# Minibinder against a hydrogenase expression/formation protein

Target: hydrogenase expression/formation protein from Pseudomonadota (the sequence may be one domain of it): AALAAAAHAAAAPELPASDTHPSGVMNAPAILTEVRDQVARWRAGAAPHVINLTLLPLSSEDGAFIDAVLGGGPVSVLSRGYGNCRIASTGVVHCWRIAYFNSQDTLILNTIEITDLPEIVQAAPEDIDDSHERLAQLIDWVEEA
Starting minibinder, 71 residues: SNYKMIIIILEGKFKITFKEFKGSDKVKIIYYKKGEEKEITVSKEKFKKIYEELKKEFGIEVPEIEEYLNN

Predicted structure:
């Protein structure tokens, strides 16, 4: 709840419209149209939606255009050790960028998720345990120093 | 002045959050000990020590933190 609230506080309520784009942008406008439509559907009560960018032939110009239009939000999540992924909120409310990598840091799945909070960033309370002992000891050590 | 929150999840069950650091010489750290959520505030210098140990032990690199520490 606190994480979702932080993401929403910084985000715009709707995706801004754009009629122009740089040369070399081919698929990004259609993707952004889908984002706009799915955000509207989410607000109307639809289930979370995933747009799989990996399945599309995206140019670097497409990627840059999507990044520029969506913008960056205040939340970044890095998950390591049990799946490697990076999650970032965007400047668009309910819109998240999620990228998955293999053990060689090769991008294997690249998505945009329309949801209040992606499931991957939610930890069930029973799954969070104090096996943080090494990390907690490190923090205690730094405080005492 | 942009607020930034970085959450690191290790091995699916360790969670540590760094927040309220952009534009500040302090970092808030949220972590769990014995099932309880703890929040502390540390100096940028102490935060760097924590981050360097995270990099060393878990092989992580976080560009947003690198940018913060280089300013």

Structures and outcomes alike are computed: each effect is read from how a structure prediction model scored the interface, and no experiment has confirmed any of them.

1. The first design carried Ile7Leu/Ile9Phe. The predicted verdict on the pair was reduced binding, so the starting binder remained the incumbent. Both residues sit on the binder's first strand, whose backbone pairs with the target strand running through Ser76, Leu78 and Arg80. Ile7 packed on the target's Leu3 and Val77, and Ile9 on Val77 and Ser79. The model found no placement of the new version that it trusted, so there were no new contacts to compare and the drop stays unexplained.

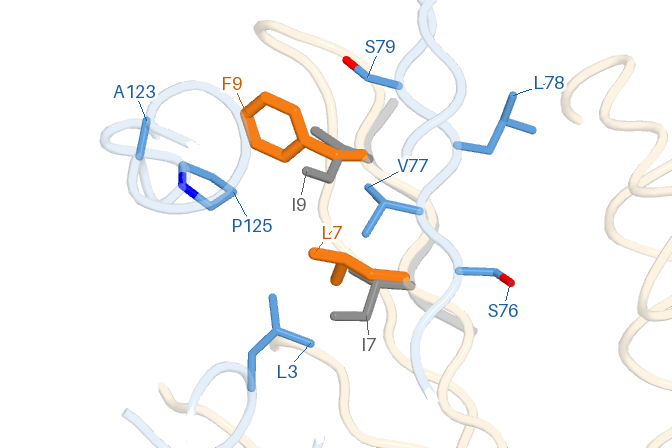
Close-up of Ile7Leu/Ile9Phe, with the old side chains in gray, the new ones in orange and target residues Leu3, Ser76, Val77, Leu78, Ser79, Ala123 and Pro125 in blue. Dashes in these pictures mark polar contacts in a single prediction; the discussion ignores those that don't recur across predictions.

2. The second design combined Ile9Asp on strand 1 with Phe14His on strand 2. After these substitutions, the predicted affinity for the target was lower, and the incumbent stayed. Asp9 kept the backbone pairing with the target's Leu78 and Arg80 but lost the packing on Val77. Phe14 had rested on Ser131 and His132, whereas His14 made only slight contact with His132 and Leu135. Trading nonpolar side chains for polar ones probably cost hydrophobic contact, though the pair cannot be split.

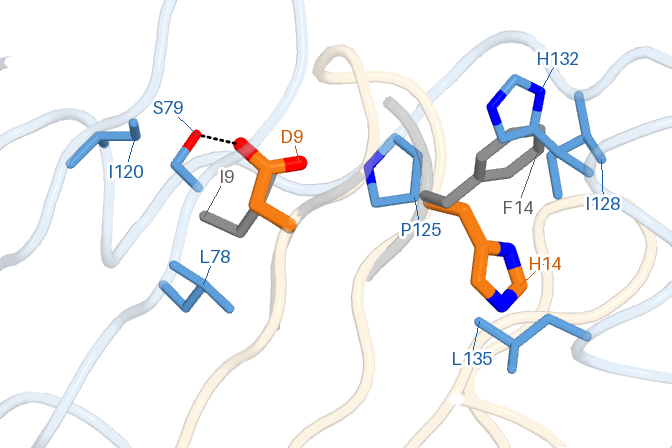
Close-up of Ile9Asp/Phe14His, showing target residues Leu78, Ser79, Ile120, Pro125, Ile128, His132 and Leu135.

3. Next came Ile9Asp again, this time with Lys46Ile on helix 1. Given these substitutions, the model expected diminished binding, and the incumbent was kept. Lys46 had packed on the target's Val142 and hydrogen-bonded to the backbone of Glu143, a bond that an isoleucine side chain cannot make. No trustworthy placement emerged, so the contacts do not show which change mattered. Asp9 had now appeared in two designs, both predicted to be worse.

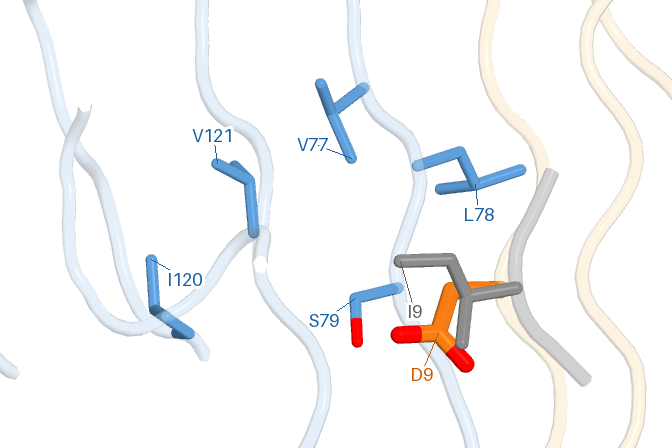
Close-up of Ile9Asp, showing target residues Val77, Leu78, Ser79, Ile120 and Val121.

4. Entry for the Lys33Ser/Glu53Lys variant of this binder. Predicted verdict: improved binder, and the new incumbent. On strand 3, Lys33 had packed on the target's Ala136 and formed a salt bridge with Asp140; Ser33 kept only a hydrogen bond to Asp140. On helix 1, Glu53 had packed on Leu138, and Lys53 reached both Leu135 and Leu138. A positive charge at 53 may suit a target helix that carries Asp140 and Glu143, but the two substitutions were not tested apart.

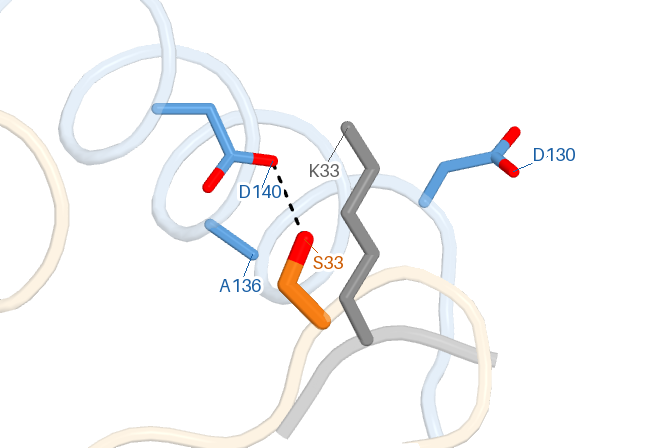
Close-up of Lys33Ser, showing target residues Asp130, Ala136 and Asp140.

5. The fifth design added Lys4Ser/Val62Met, both in loops. With them, the binder was predicted to bind tighter, and it became the incumbent. Ser4 gave up the lysine's packing on the target's Pro74 but kept the backbone hydrogen bond there. Val62 had hardly met Leu78, while Met62 packed against it. The longer nonpolar side chain of methionine probably helped it reach Leu78, although the share of each substitution is unknown.

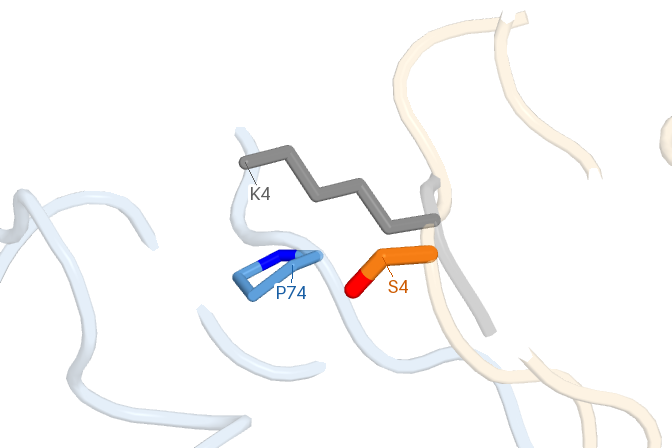
Close-up of Lys4Ser, showing target residue Pro74.

6. Ser4Leu/Tyr31Arg followed. The predicted verdict was strongly reduced binding, and the incumbent stood. Tyr31, on strand 3, had packed on the target's Ala136, Ile139 and Asp140 and hydrogen-bonded to Asp140; Arg31 packed only on Ile139. Leu4 packed on Pro74, but the backbone bond there was gone. Losing the tyrosine's aromatic packing and its hydrogen bond is a plausible cause, with Ser4Leu possibly contributing.

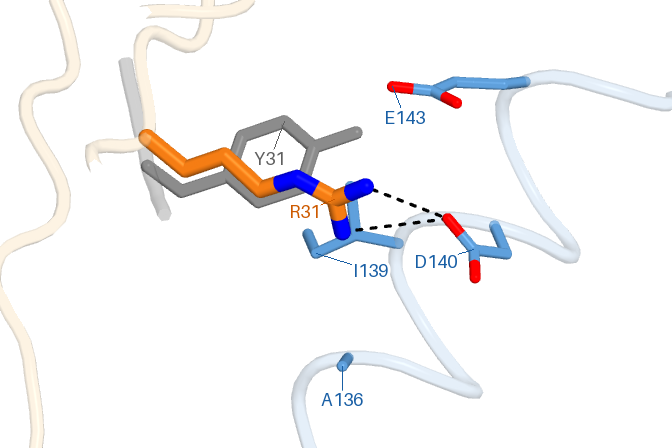
Close-up of Tyr31Arg, showing target residues Ala136, Ile139, Asp140 and Glu143.

7. Another design paired Ser4Arg with Ile60Leu. After these substitutions, the predicted affinity for the target was far lower, and the incumbent was retained. Arg4 packed on Pro74, again without the backbone bond that Ser4 had made. Ile60, in the loop after helix 1, had packed on the target's Leu78 and Arg80; Leu60 only grazed them. Nearby, Tyr3 lost its packing on Val75 and Ser76. Leucine's different branching may fit this spot less well, but the two effects cannot be separated.

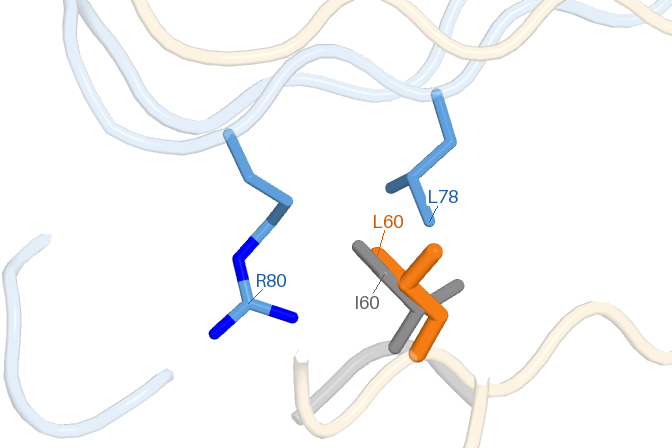
Close-up of Ile60Leu, showing target residues Leu78 and Arg80.

8. The next design made one substitution, Ser33Lys, restoring the original residue. Given this change, the model expected diminished binding, so Ser33 stayed in the incumbent. Lys33 regained its packing on the target's Ala136 and its salt bridge with Asp140, which would normally look favorable. Elsewhere, Leu10 lost His132 and Phe14 lost Ala136. The local contacts do not explain the drop.

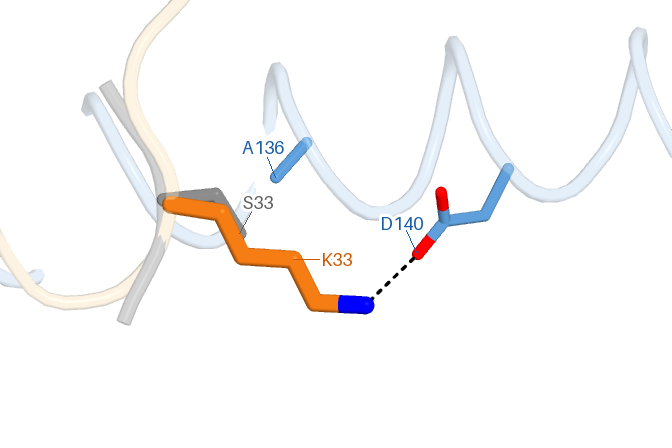
Close-up of Ser33Lys, showing target residues Ala136 and Asp140.

9. Entry for the Lys34Arg/Met62Gly variant of this binder. Predicted verdict: severely impaired binder; the incumbent was unchanged. Met62 had packed on the target's Leu78, which Gly62 scarcely touched. Arg34 gained a backbone hydrogen bond to Glu133. The whole binder shifted, and Ser4 lost its backbone bond to Pro74. Glycine has no side chain with which to cover Leu78, a likely part of the loss, though Lys34Arg was changed too.

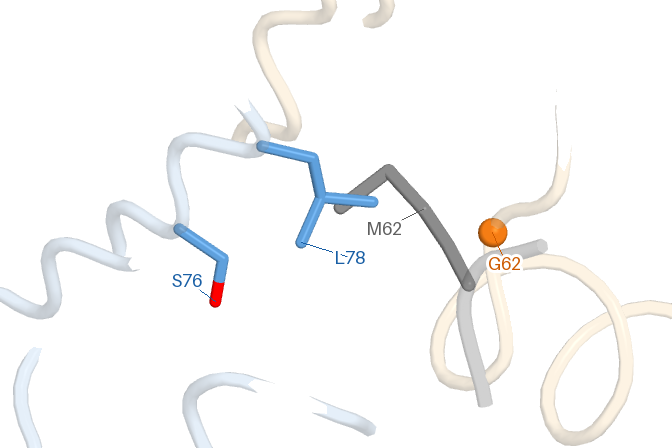
Close-up of Met62Gly, showing target residues Ser76 and Leu78.

10. Glu11Asp was tried alone, in the loop after strand 1. With it, the binder was predicted to bind tighter, and it became the incumbent. Glu11 had paired through its backbone with the target's Arg80 and packed on His132. Asp11 kept both contacts and added a hydrogen bond to His132. The shorter acid may simply sit better beside this histidine.

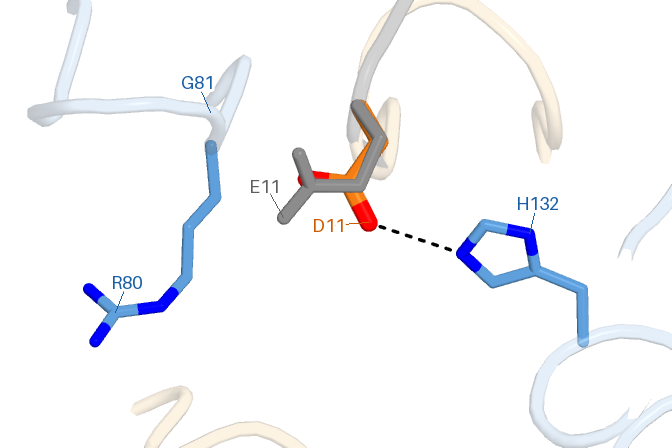
Close-up of Glu11Asp, showing target residues Arg80, Gly81 and His132.

11. Ile40Lys, on strand 4, was also tested alone. The predicted verdict was essentially unchanged binding, and the incumbent was kept. Ile40 had packed on the target's Glu143. Lys40 packed on Asp140 and Glu144 and hydrogen-bonded to the backbone of Ile139, Asp140 and Val142. The binder shifted, costing Ser4 its bond to Pro74. New polar contacts may have roughly offset what was lost.

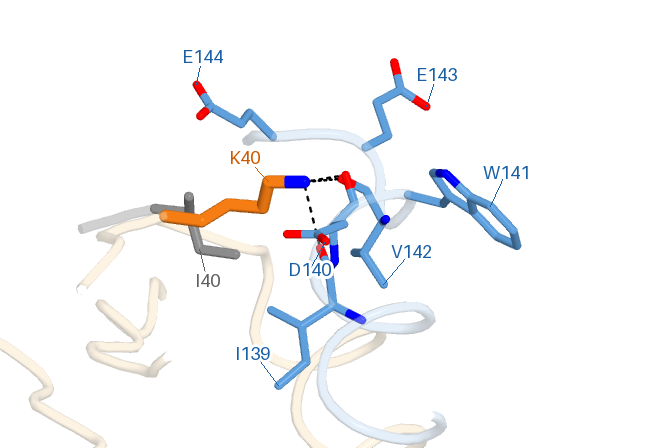
Close-up of Ile40Lys, showing target residues Ile139, Asp140, Trp141, Val142, Glu143 and Glu144.

12. Asp11Glu was then combined with Ile40Lys. After these substitutions, the predicted affinity for the target was lower, and the incumbent held. Glu11 formed a salt bridge with the target's Arg80 and packed on Leu135, but lost the backbone pairing with Arg80 and both contacts with His132. Since Ile40Lys alone had been about neutral, the longer acid at 11 is the likelier source of the drop.

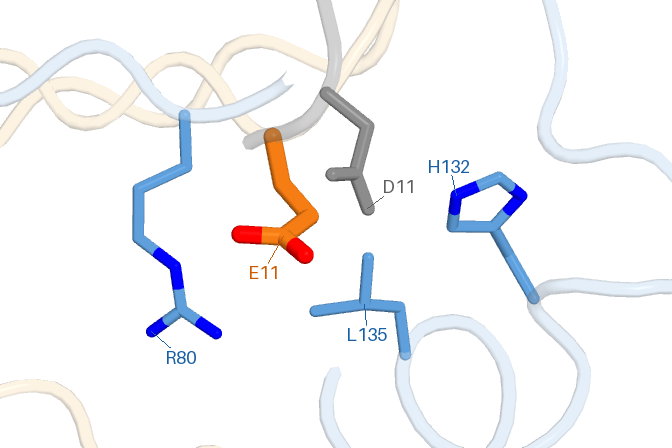
Close-up of Asp11Glu, with the old binder laid onto the new pose, showing target residues Arg80, His132 and Leu135.

13. Gly12Ala changed a single loop residue. Given this substitution, the model expected greatly diminished binding, so Gly12 stayed. The glycine had made only faint contact with the target's Ala124; Ala12 gained a backbone hydrogen bond with Arg80. Yet the binder shifted, and Tyr3 and Ser4 lost their contacts with Val75, Ser76 and Pro74. Glycine allows backbone shapes that alanine resists, which may be why this turn suffered.

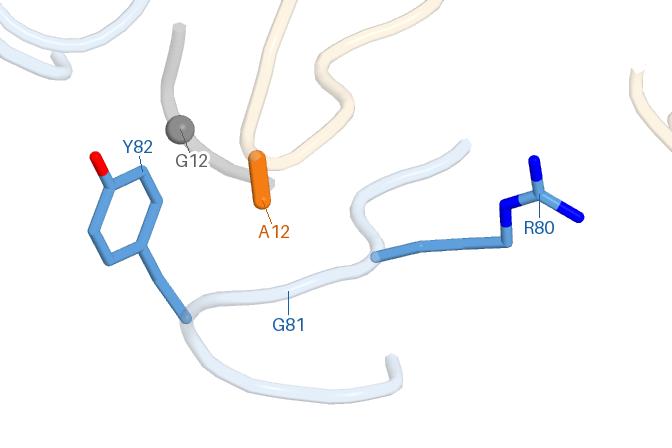
Close-up of Gly12Ala, showing target residues Arg80, Gly81 and Tyr82.

14. Entry for the Leu10Glu variant of this binder. Predicted verdict: impaired binder; the incumbent remained. Leu10, at the end of strand 1, had packed on the target's His132. Glu10 instead paired through its backbone with Leu78 and Arg80 and hydrogen-bonded to Ser79, while the binder shifted. These gains evidently did not compensate in the model, perhaps because a charged side chain replaced a nonpolar one.

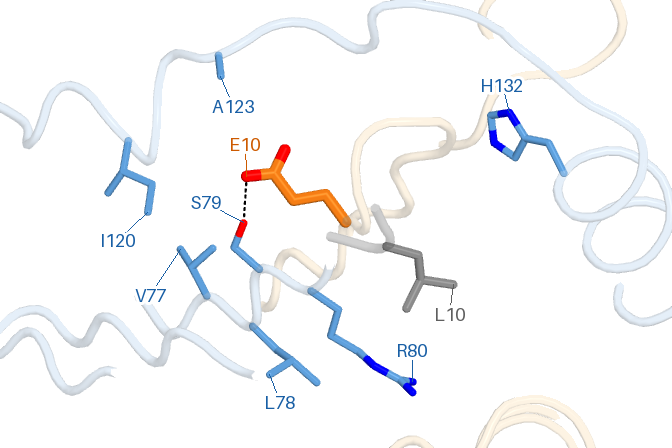
Close-up of Leu10Glu, showing target residues Val77, Leu78, Ser79, Arg80, Ile120, Ala123 and His132.

15. Asn2Glu/Asp11Thr altered two loop positions. With them, the binder was predicted to bind more loosely, and the incumbent was kept. Asn2 had made only marginal contact with the target's Gly73 and Pro74, and Glu2 made none that lasted. Thr11 paired through its backbone with Gly81, losing Arg80 and His132. Threonine lacks the acid's negative charge, a possible reason for the drop, though Asn2Glu came with it.

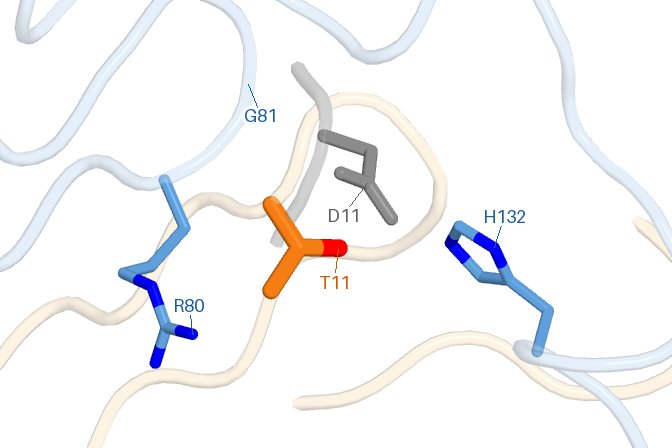
Close-up of Asp11Thr, showing target residues Arg80, Gly81 and His132.

16. Ser33Lys returned, now with Ile60Val. The predicted verdict was improved binding, and this design became the incumbent. Lys33 packed on the target's Ile139 and formed salt bridges with Asp140 and Glu143. Val60 kept Leu78 but gave up Arg80. Leu10 gained packing on Arg80 and Leu135, while Asp11 lost its hydrogen bond to His132. The second salt bridge may have helped, but Ser33Lys alone had looked worse before Glu11Asp was in place, so neither substitution can be credited by itself.

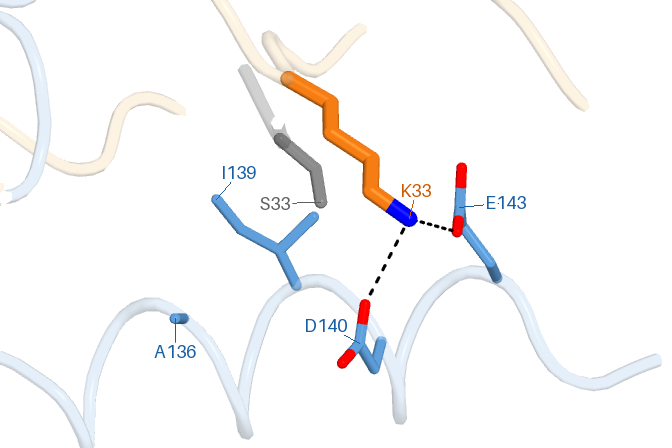
Close-up of Ser33Lys, showing target residues Ala136, Ile139, Asp140 and Glu143.

That last incumbent was the best design overall, predicted to be far better than the start. It carried Lys4Ser, Glu11Asp, Glu53Lys, Ile60Val and Val62Met, with lysine back at 33: SNYSMIIIILDGKFKITFKEFKGSDKVKIIYYKKGEEKEITVSKEKFKKIYEKLKKEFGVEMPEIEEYLNN

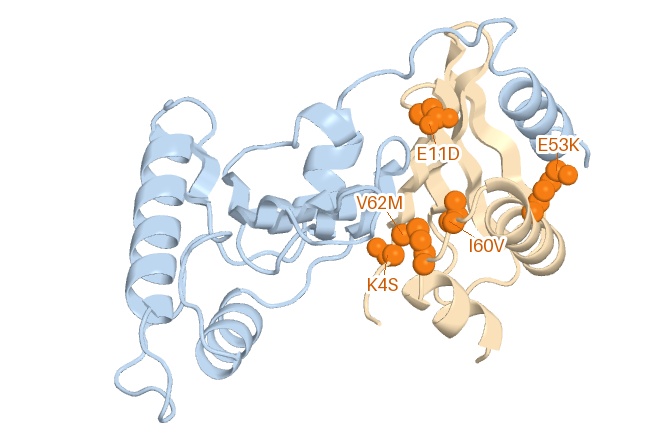
The whole final complex, with the target in pale blue, the binder in pale orange and the side chains that differ from the start as orange spheres.

**What this target wants from a binder**

The predictions favor a first strand whose backbone pairs with the target from Pro74 to Arg80. Its side chains at 7 and 9 are best left as isoleucine, since every design that changed them fared worse, always alongside another change. Leucine suits position 10 better than glutamate. At 11, a short acid is favored over glutamate and probably over threonine, and glycine should stay at 12. Serine at 4 looks safer than leucine or arginine, which both lost the backbone bond to Pro74.

Against the target's Leu78, a reaching nonpolar side chain at 62 and a small branched one at 60 appear to suit, while glycine at 62 and leucine at 60 are best avoided, with the caution that each was tested in a pair. Facing the target's last helix, tyrosine at 31 and lysine at 53 look favorable. Lysine at 33 can meet Asp140 and Glu143, but its value seems to depend on the surrounding design. Position 40 is tolerant, accepting isoleucine or lysine about equally.